Designing a minibinder for ribosomal protein bL21

A leucine in a loop of the target, met by side chains from two binder helices, is the most distinctive residue of this site. The target is large ribosomal subunit protein bL21 from Planctomycetota, and the binder is a 67-residue miniprotein. Every structure and outcome here is computed rather than measured.

Target sequence: MYAIICDGGRQFKVEKDQLLDIDYRDTAETGDKIEFDRVLAIGGDAGLKLGQPTVSGAKVTASVVGLEKGEKIYIQKYRRRKNYDVRTGHRQKYTRIKIESIDG

Starting binder: QSELEAFRAALLFAPEEQFKEVEEKMMRMYGMSRREVREAMREFAENDPEISEERRKSILAFVARNQ

Predicted starting complex, target first:
């Protein structure tokens, strides 16, 4: 049984007990519950439910595992006056969650 | 946004064995013929900027079948 959810303009295929990294939520603490109200599809043994655009009455519940930081990336800058490369490191923050239930 | 958001999401993420059920749902939900749905699936597979090559091939193989 799986669901397709929409969060932060991104779509995720999710299953119970799956770990997932979503856009960082600064108010989310380990153990907090999150509900996803934009469920686009549910697939399982009972068949496919497809939304128009969401499946009415469906929800996906997750618990917050904690903060995750992505791979470090370098932003290349070119300074005309000095004519040399400058690289700045950055790590995107994510909130790691565990999928607890898919109801619909 | 659009009523096709769920259709696109299903084409990107649903298991390949469920493509026939996606097709049938679209036919019922929007009154489309099988041909019309398969044309839409083909156009999505050919033109979506985010689709993987593996997923594109899977969709194109499905719409080429005469079932």
């Amino acid at each position: 049984m799986y669901a397709i959810i929409c969060d932060g303009g991104r779509q995720f295929k999710v299953e119970k007990d799956q770990l997932l990294d979503i856009d960082y939520r600064d108010t989310a603490e380990t153990g907090d519950k999150i509900e996803f109200d934009r469920v686009l599809a549910i697939g399982g043994d009972a068949g496919l439910k497809l939304g128009q655009p969401t499946v009415s009455g469906a929800k996906v519940t997750a618990s917050v595992v904690g903060l995750e930081k992505g791979e470090k990336i370098y932003i290349q800058k070119y300074r005309r006056r000095k004519n040399y490369d400058v690289r700045t490191g950055h790590r995107q923050k994510y909130t790691r969650i565990k999928i607890e239930s898919i109801d619909g | 946004q659009s009523e096709l958001e769920a259709f696109r999401a299903a084409l990107l993420f649903a298991p390949e064995e469920q493509f026939k059920e996606v097709e049938e749902k679209m036919m019922r939900m929007y009154g489309m013929s099988r041909r019309e749905v398969r044309e839409a699936m083909r156009e999505f597979a050919e033109n979506d900027p985010e689709i993987s090559e593996e997923r594109r091939k899977s969709i194109l193989a499905f719409v080429a079948r005469n079932q």

That leucine is the target's L50. The binder's first helix lies against it and the target's strands, while its second helix follows the target loop from G47 to Q52. Each step makes mutations in the binder and compares the variant with the best design so far.

Step 1. Would the E5M, A14E, E21K variant be a stronger or a weaker candidate for binding? Prediction: Much weaker, it seems. In the starting binder, E5 on the first helix forms a salt bridge with the target's R38, loop residue A14 grazes the target's Y2 and I4, and E21 on the second helix hydrogen-bonds to the backbone of the target's L48. The variant cannot be placed reliably. Losing the salt bridge may contribute, but no mutation is isolated.

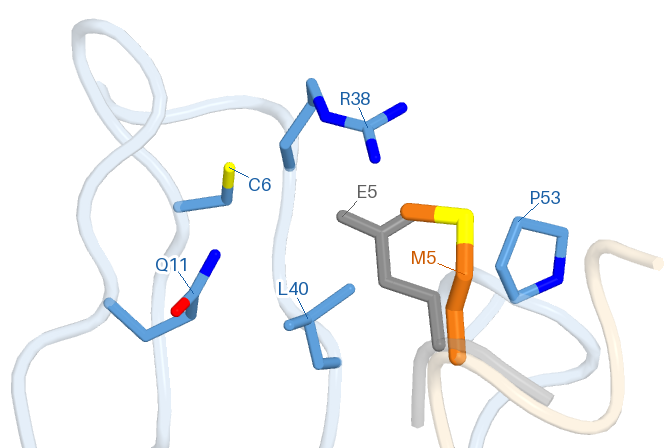
E5M is laid onto the earlier pose, with the old side chain gray, the new one orange and target residues, including R38 and L40, blue. Each close-up shows one of several predicted models, with close polar atoms joined by dashes; the text counts only contacts that most of the models share.

Step 2. In the computational model, do R8L, A10P and E21Q tighten or loosen the complex? Prediction: They loosen it greatly. On the first helix, R8 only brushes the target's Q11, and A10 the target's I4 and L50, yet the variant has no dependable pose. Proline lacks the backbone hydrogen that a helix needs, so A10P may distort the helix.

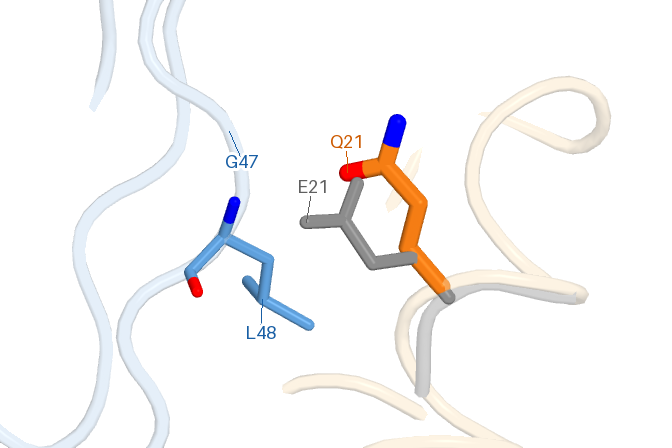
E21Q is overlaid on the earlier pose beside the target's G47 and L48.

Step 3. What is the expected effect of M29L on binding? Prediction: Essentially none. On the second helix, leucine rests against the target's L50 and Q52 as methionine does, and adds a backbone hydrogen bond to Q52. The two similarly sized hydrophobic side chains appear interchangeable, and M29 stays.

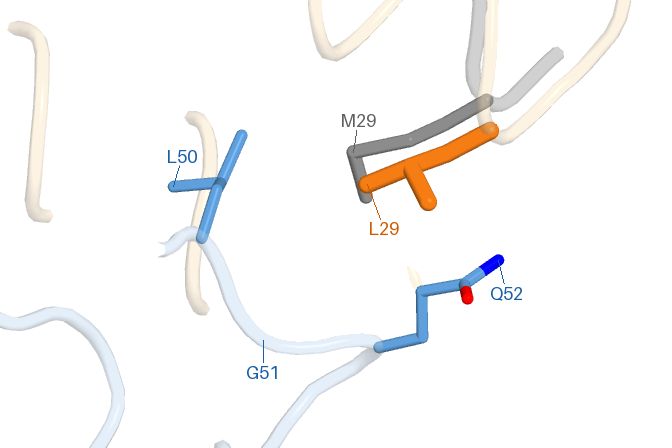
M29L is shown with the target's L50, G51 and Q52.

Step 4. Would E5I, A6N and E21L make a stronger or a weaker candidate? Prediction: Far weaker, it seems. The binder's A6, on the first helix, nestles among the target's L40, L50, G51 and P53. Asparagine brings a larger, polar group to this mostly nonpolar spot, while the other mutations remove the carboxylates facing the target's R38 and L48. Any of these could explain why the variant's placement is uncertain.

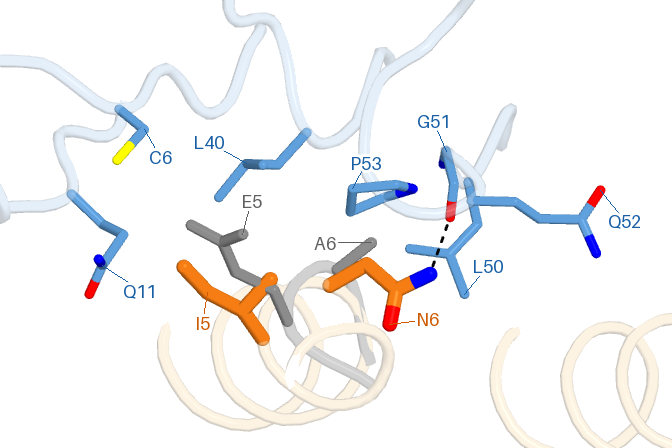
A6N and E5I are shown with target residues including L40, L50 and P53.

Step 5. Do A6K, F7L and E21R tighten or loosen the modelled complex? Prediction: They loosen it severely. No trustworthy pose remains. The binder's F7 hardly reaches the target's L50, so suspicion falls more on the long, charged lysine in A6's confined space, or on the charge reversal at binder position 21.

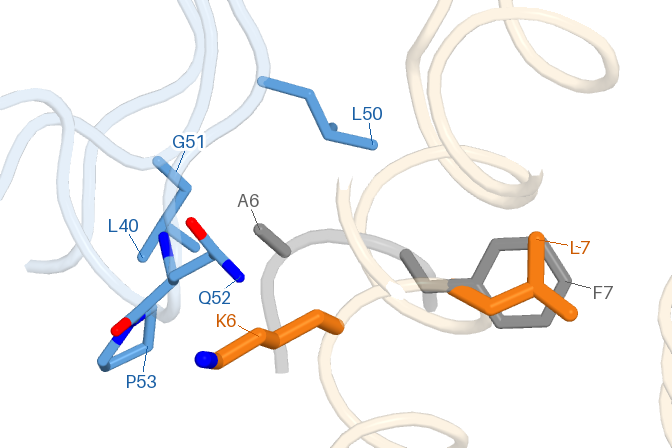
A6K and F7L are overlaid on the earlier pose near the target's L40, L50 and P53.

Step 6. How are Q1M, A9E and M29V expected to affect binding? Prediction: They should diminish it sharply. The binder's terminal Q1 skims the target's R38, while A9 on the first helix lies against the target's L40. Glutamate would put a charge beside that leucine, and valine is shorter and less suited to a helix than methionine. Without a reliable pose, both explanations are guesses.

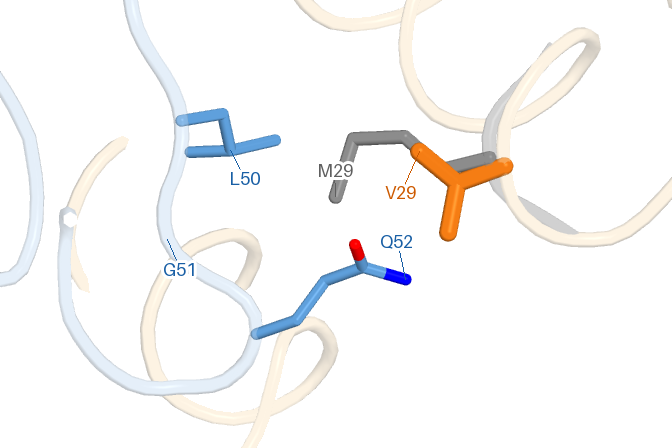
M29V is overlaid on the earlier pose beside the target's L50, G51 and Q52.

Step 7. Is the F13M, P15V, E21Q variant a stronger or a weaker candidate? Prediction: Much weaker, apparently. Late in the first helix, F13 covers the target's I4, Q11 and K13, and P15 in the following loop touches the target's Y2. The variant has no well-defined position. Proline may hold the turn between the binder's helices in shape, although its loss is not tested alone.

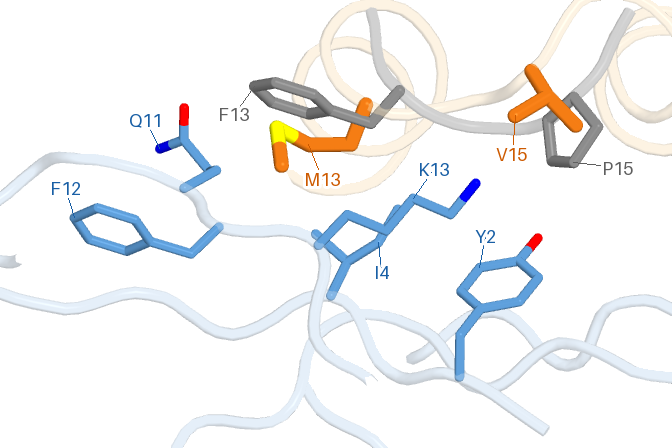
F13M and P15V are shown with the target's Y2, I4, Q11, F12 and K13.

Step 8. In the model, does F13L tighten or loosen the complex? Prediction: It tightens it. Leucine keeps the packing against the target's I4, Q11 and K13 and also reaches its F12. A backbone hydrogen bond to the target's K13 disappears, but the binder's P15 now touches that lysine. A compact, branched side chain may fit these strands better than a flat ring. F13L is carried forward.

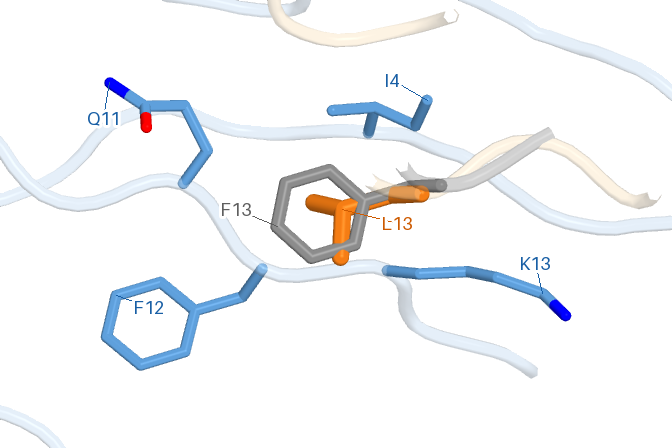
F13L is shown with the target's I4, Q11, F12 and K13.

Step 9. What effect on binding is expected from Q18E? Prediction: No appreciable effect. Early in the second helix, either residue leans on the target's Y2 and hydrogen-bonds to it. Both can accept a bond from a tyrosine hydroxyl, which probably explains the tie. Q18 stays.

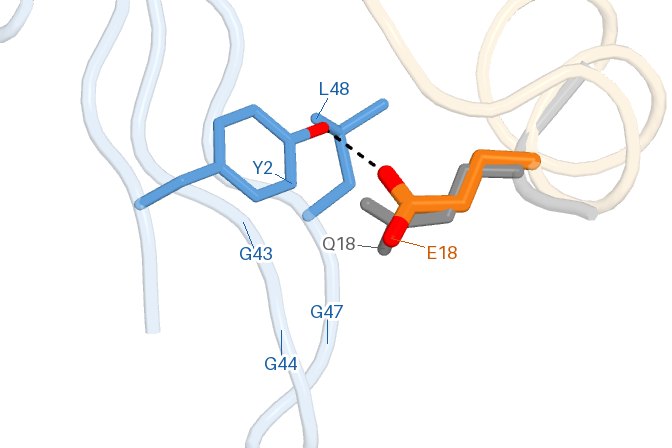
Q18E is shown with target residues including Y2, G44 and L48.

Step 10. Would Q18E, E21Q and Y30F give a stronger or a weaker candidate? Prediction: Weaker, it seems. E18 keeps its bond to the target's Y2, and Q21 holds the target's L48 but lets go of G47. On the second helix, Y30 rests against the target's Q52, whereas F30, lacking the hydroxyl, makes no lasting contact. Since Q18E alone is neutral, the other mutations or the combination are the likelier cause.

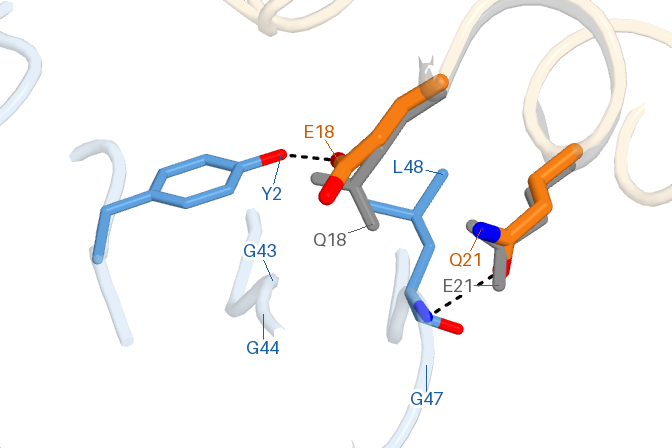
Q18E and E21Q are shown with target residues including Y2, G47 and L48.

Step 11. Do A14Y, P15N and K25F tighten or loosen the computed complex? Prediction: They loosen it greatly. Beforehand, the binder's P15 meets the target's Y2 and K13, and K25 on the second helix lies across the target's L48 and L50. Afterwards, no pose is convincing. Bulky rings may crowd the interface, or the binder's loop may lose its shape without proline.

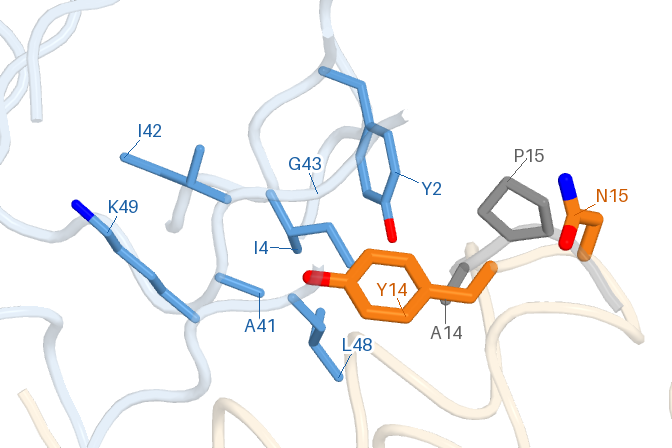
A14Y and P15N are overlaid on the earlier pose with target residues including Y2, I4 and L48.

Step 12. What should A6F, A9V and L13A do to binding? Prediction: They are expected to diminish it greatly. The binder alanines facing the target's L40 grow, while the leucine covering the target's I4 and F12 shrinks. This plausibly spoils the first helix's fit, though the variant is too uncertainly placed to show how.

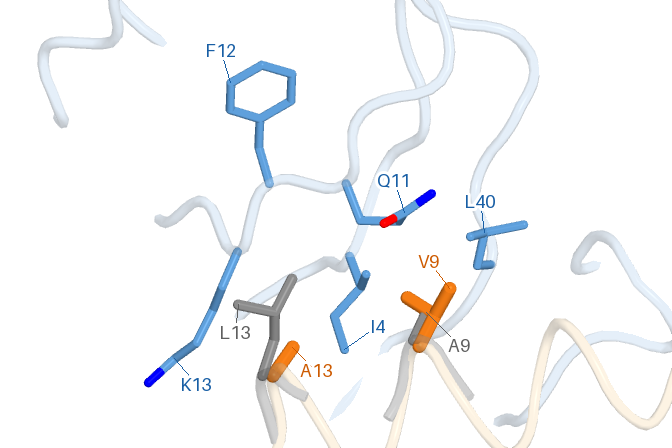
L13A and A9V are overlaid on the earlier pose near the target's I4, Q11, F12, K13 and L40.

Step 13. Would the Q1W, M29H, Y30H variant be a stronger or a weaker candidate? Prediction: Weaker, it appears. W1 gains packing against the target's R38 and P53, and H29 still meets the target's L50 and Q52, but H30 loses tyrosine's contact with Q52. That loss echoes step 10 and may matter, though polar histidine could also be a poorer partner for the target's L50.

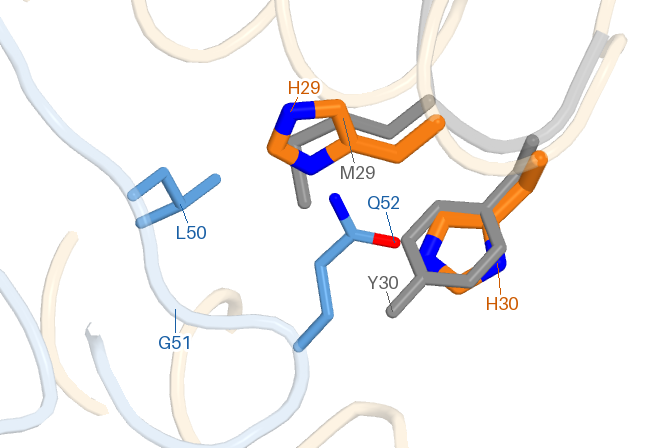
M29H and Y30H are shown with the target's L50, G51 and Q52.

Step 14. In the model, do L12V, L13I and K25P tighten or loosen the complex? Prediction: They loosen it drastically. On the first helix, V12 gives up a faint touch on the target's Q11, and I13 misses the target's F12. P25 keeps the target's L50, but both it and the binder's V22 lose L48, and the binder's P15 leaves the target's K13. A proline disturbing the second helix could account for such widespread losses.

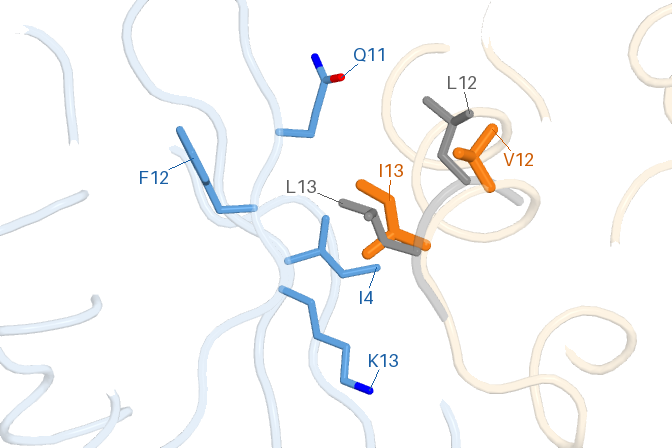
L13I and L12V are shown with the target's I4, Q11, F12 and K13.

Step 15. What is the expected effect of L12R, E17Y and K25S? Prediction: They should enhance binding. R12 hydrogen-bonds to the target's Q11, which leucine only grazes. On the second helix, Y17 hydrogen-bonds to the target's D45, replacing a glutamate that has no steady contact and shares that aspartate's charge. The binder's Q18 also gains the target's G44. Meanwhile, S25 keeps the target's L50 but loses L48, and L13 loses the target's K13. The new polar bonds may outweigh these losses, but no mutation can be credited alone. All three are carried forward.

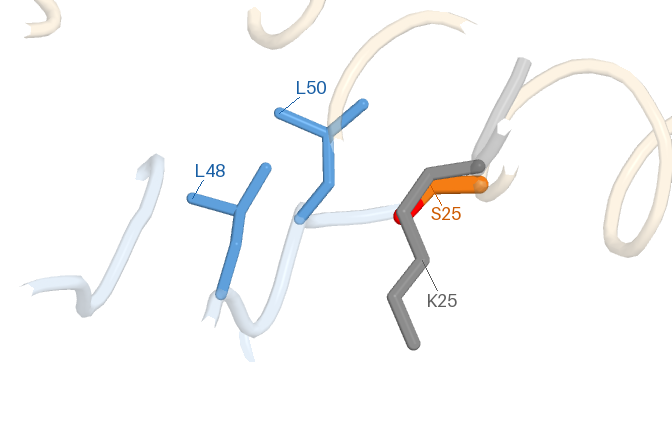
K25S is shown with the target's L48 and L50.

Step 16. Would E21Q alone make a stronger or a weaker candidate? Prediction: Neither; it seems equivalent. Glutamine keeps the bond to the backbone of the target's L48. It stops packing against the target's G47, whose backbone now bonds to the binder's Q18. E21 stays, but its charge appears dispensable. Although the background differs, this points toward the accompanying mutations in steps 2 and 7, and toward Y30F in step 10.

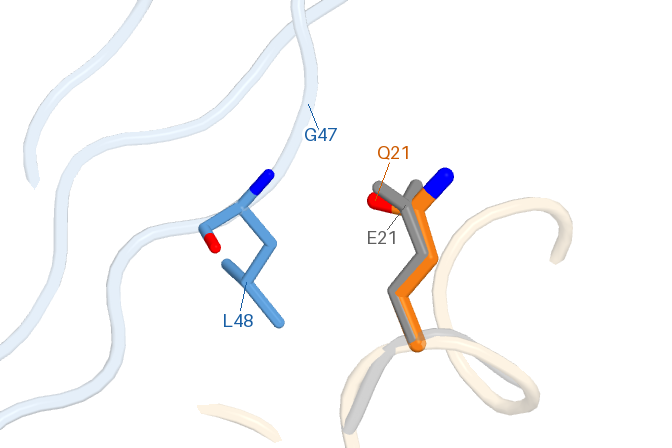
E21Q is shown with the target's G47 and L48.

Step 17. Does M29L, made on the best design so far, tighten or loosen the modelled complex? Prediction: Neither; it is about unchanged. As in step 3, leucine preserves the packing against the target's L50 and Q52, and its added backbone hydrogen bond to Q52 brings no evident gain. M29 stays.

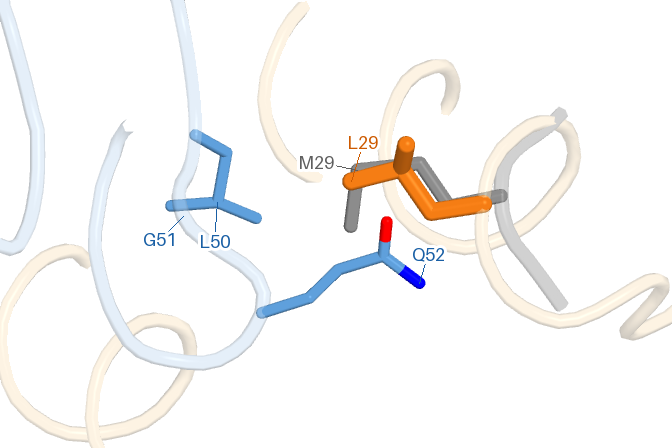
M29L is shown beside the target's L50, G51 and Q52.

Step 18. How is A6I expected to affect binding? Prediction: It should diminish it greatly. Isoleucine still touches the target's L40, L50 and P53 but loses G51. The binder's E5 and A9 both come off the target's L40, and its P15 off the target's K13. The extra bulk probably wedges the first helix away, which would also fit the poor showing of variants with asparagine, lysine or phenylalanine here.

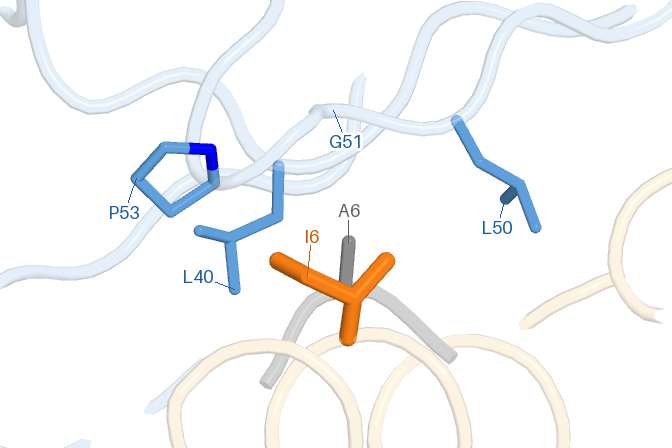
A6I is shown with the target's L40, L50, G51 and P53.

The best design overall comes from step 15 and carries L12R, F13L, E17Y and K25S. It is predicted to bind far better than the starting design, and its interface is modelled with confidence.

Final binder: QSELEAFRAALRLAPEYQFKEVEESMMRMYGMSRREVREAMREFAENDPEISEERRKSILAFVARNQ

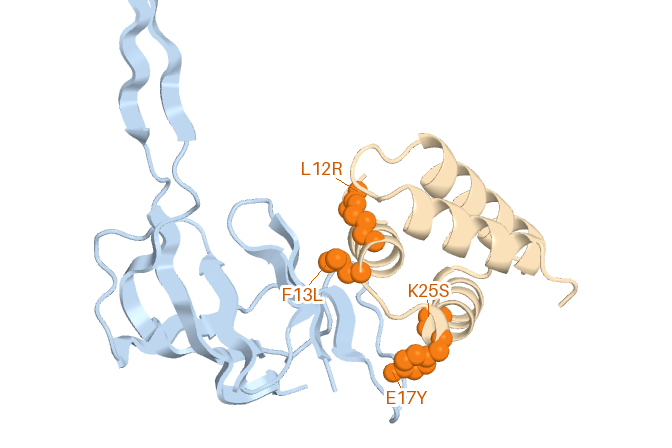
The final complex is shown with the target pale blue, the binder pale orange and the side chains that differ from the start as orange spheres.

On the binder's first helix, the predictions favor a small alanine at position 6, among the target's L40, L50, G51 and P53, and leucine over phenylalanine at 13, against the target's strands. Single mutations support both choices. They also suggest some freedom on the second helix: glutamine or glutamate at 18 and 21, bonding to the target's Y2 and the L48 backbone respectively, and methionine or leucine at 29, against the target's L50. The binder's V22 and M26 add hydrophobic packing on the target's L48 and L50, though neither is varied.

With less certainty, since these positions change only in groups, the predictions favor a binder with R12, Y17 and S25 together, offering hydrogen bonds to the target's Q11 and D45. They also favor keeping E5, A9, P15 and Y30, which face the target's R38, L40, Y2 and Q52 respectively. They argue against proline within either helix and, most clearly, against added bulk at binder position 6.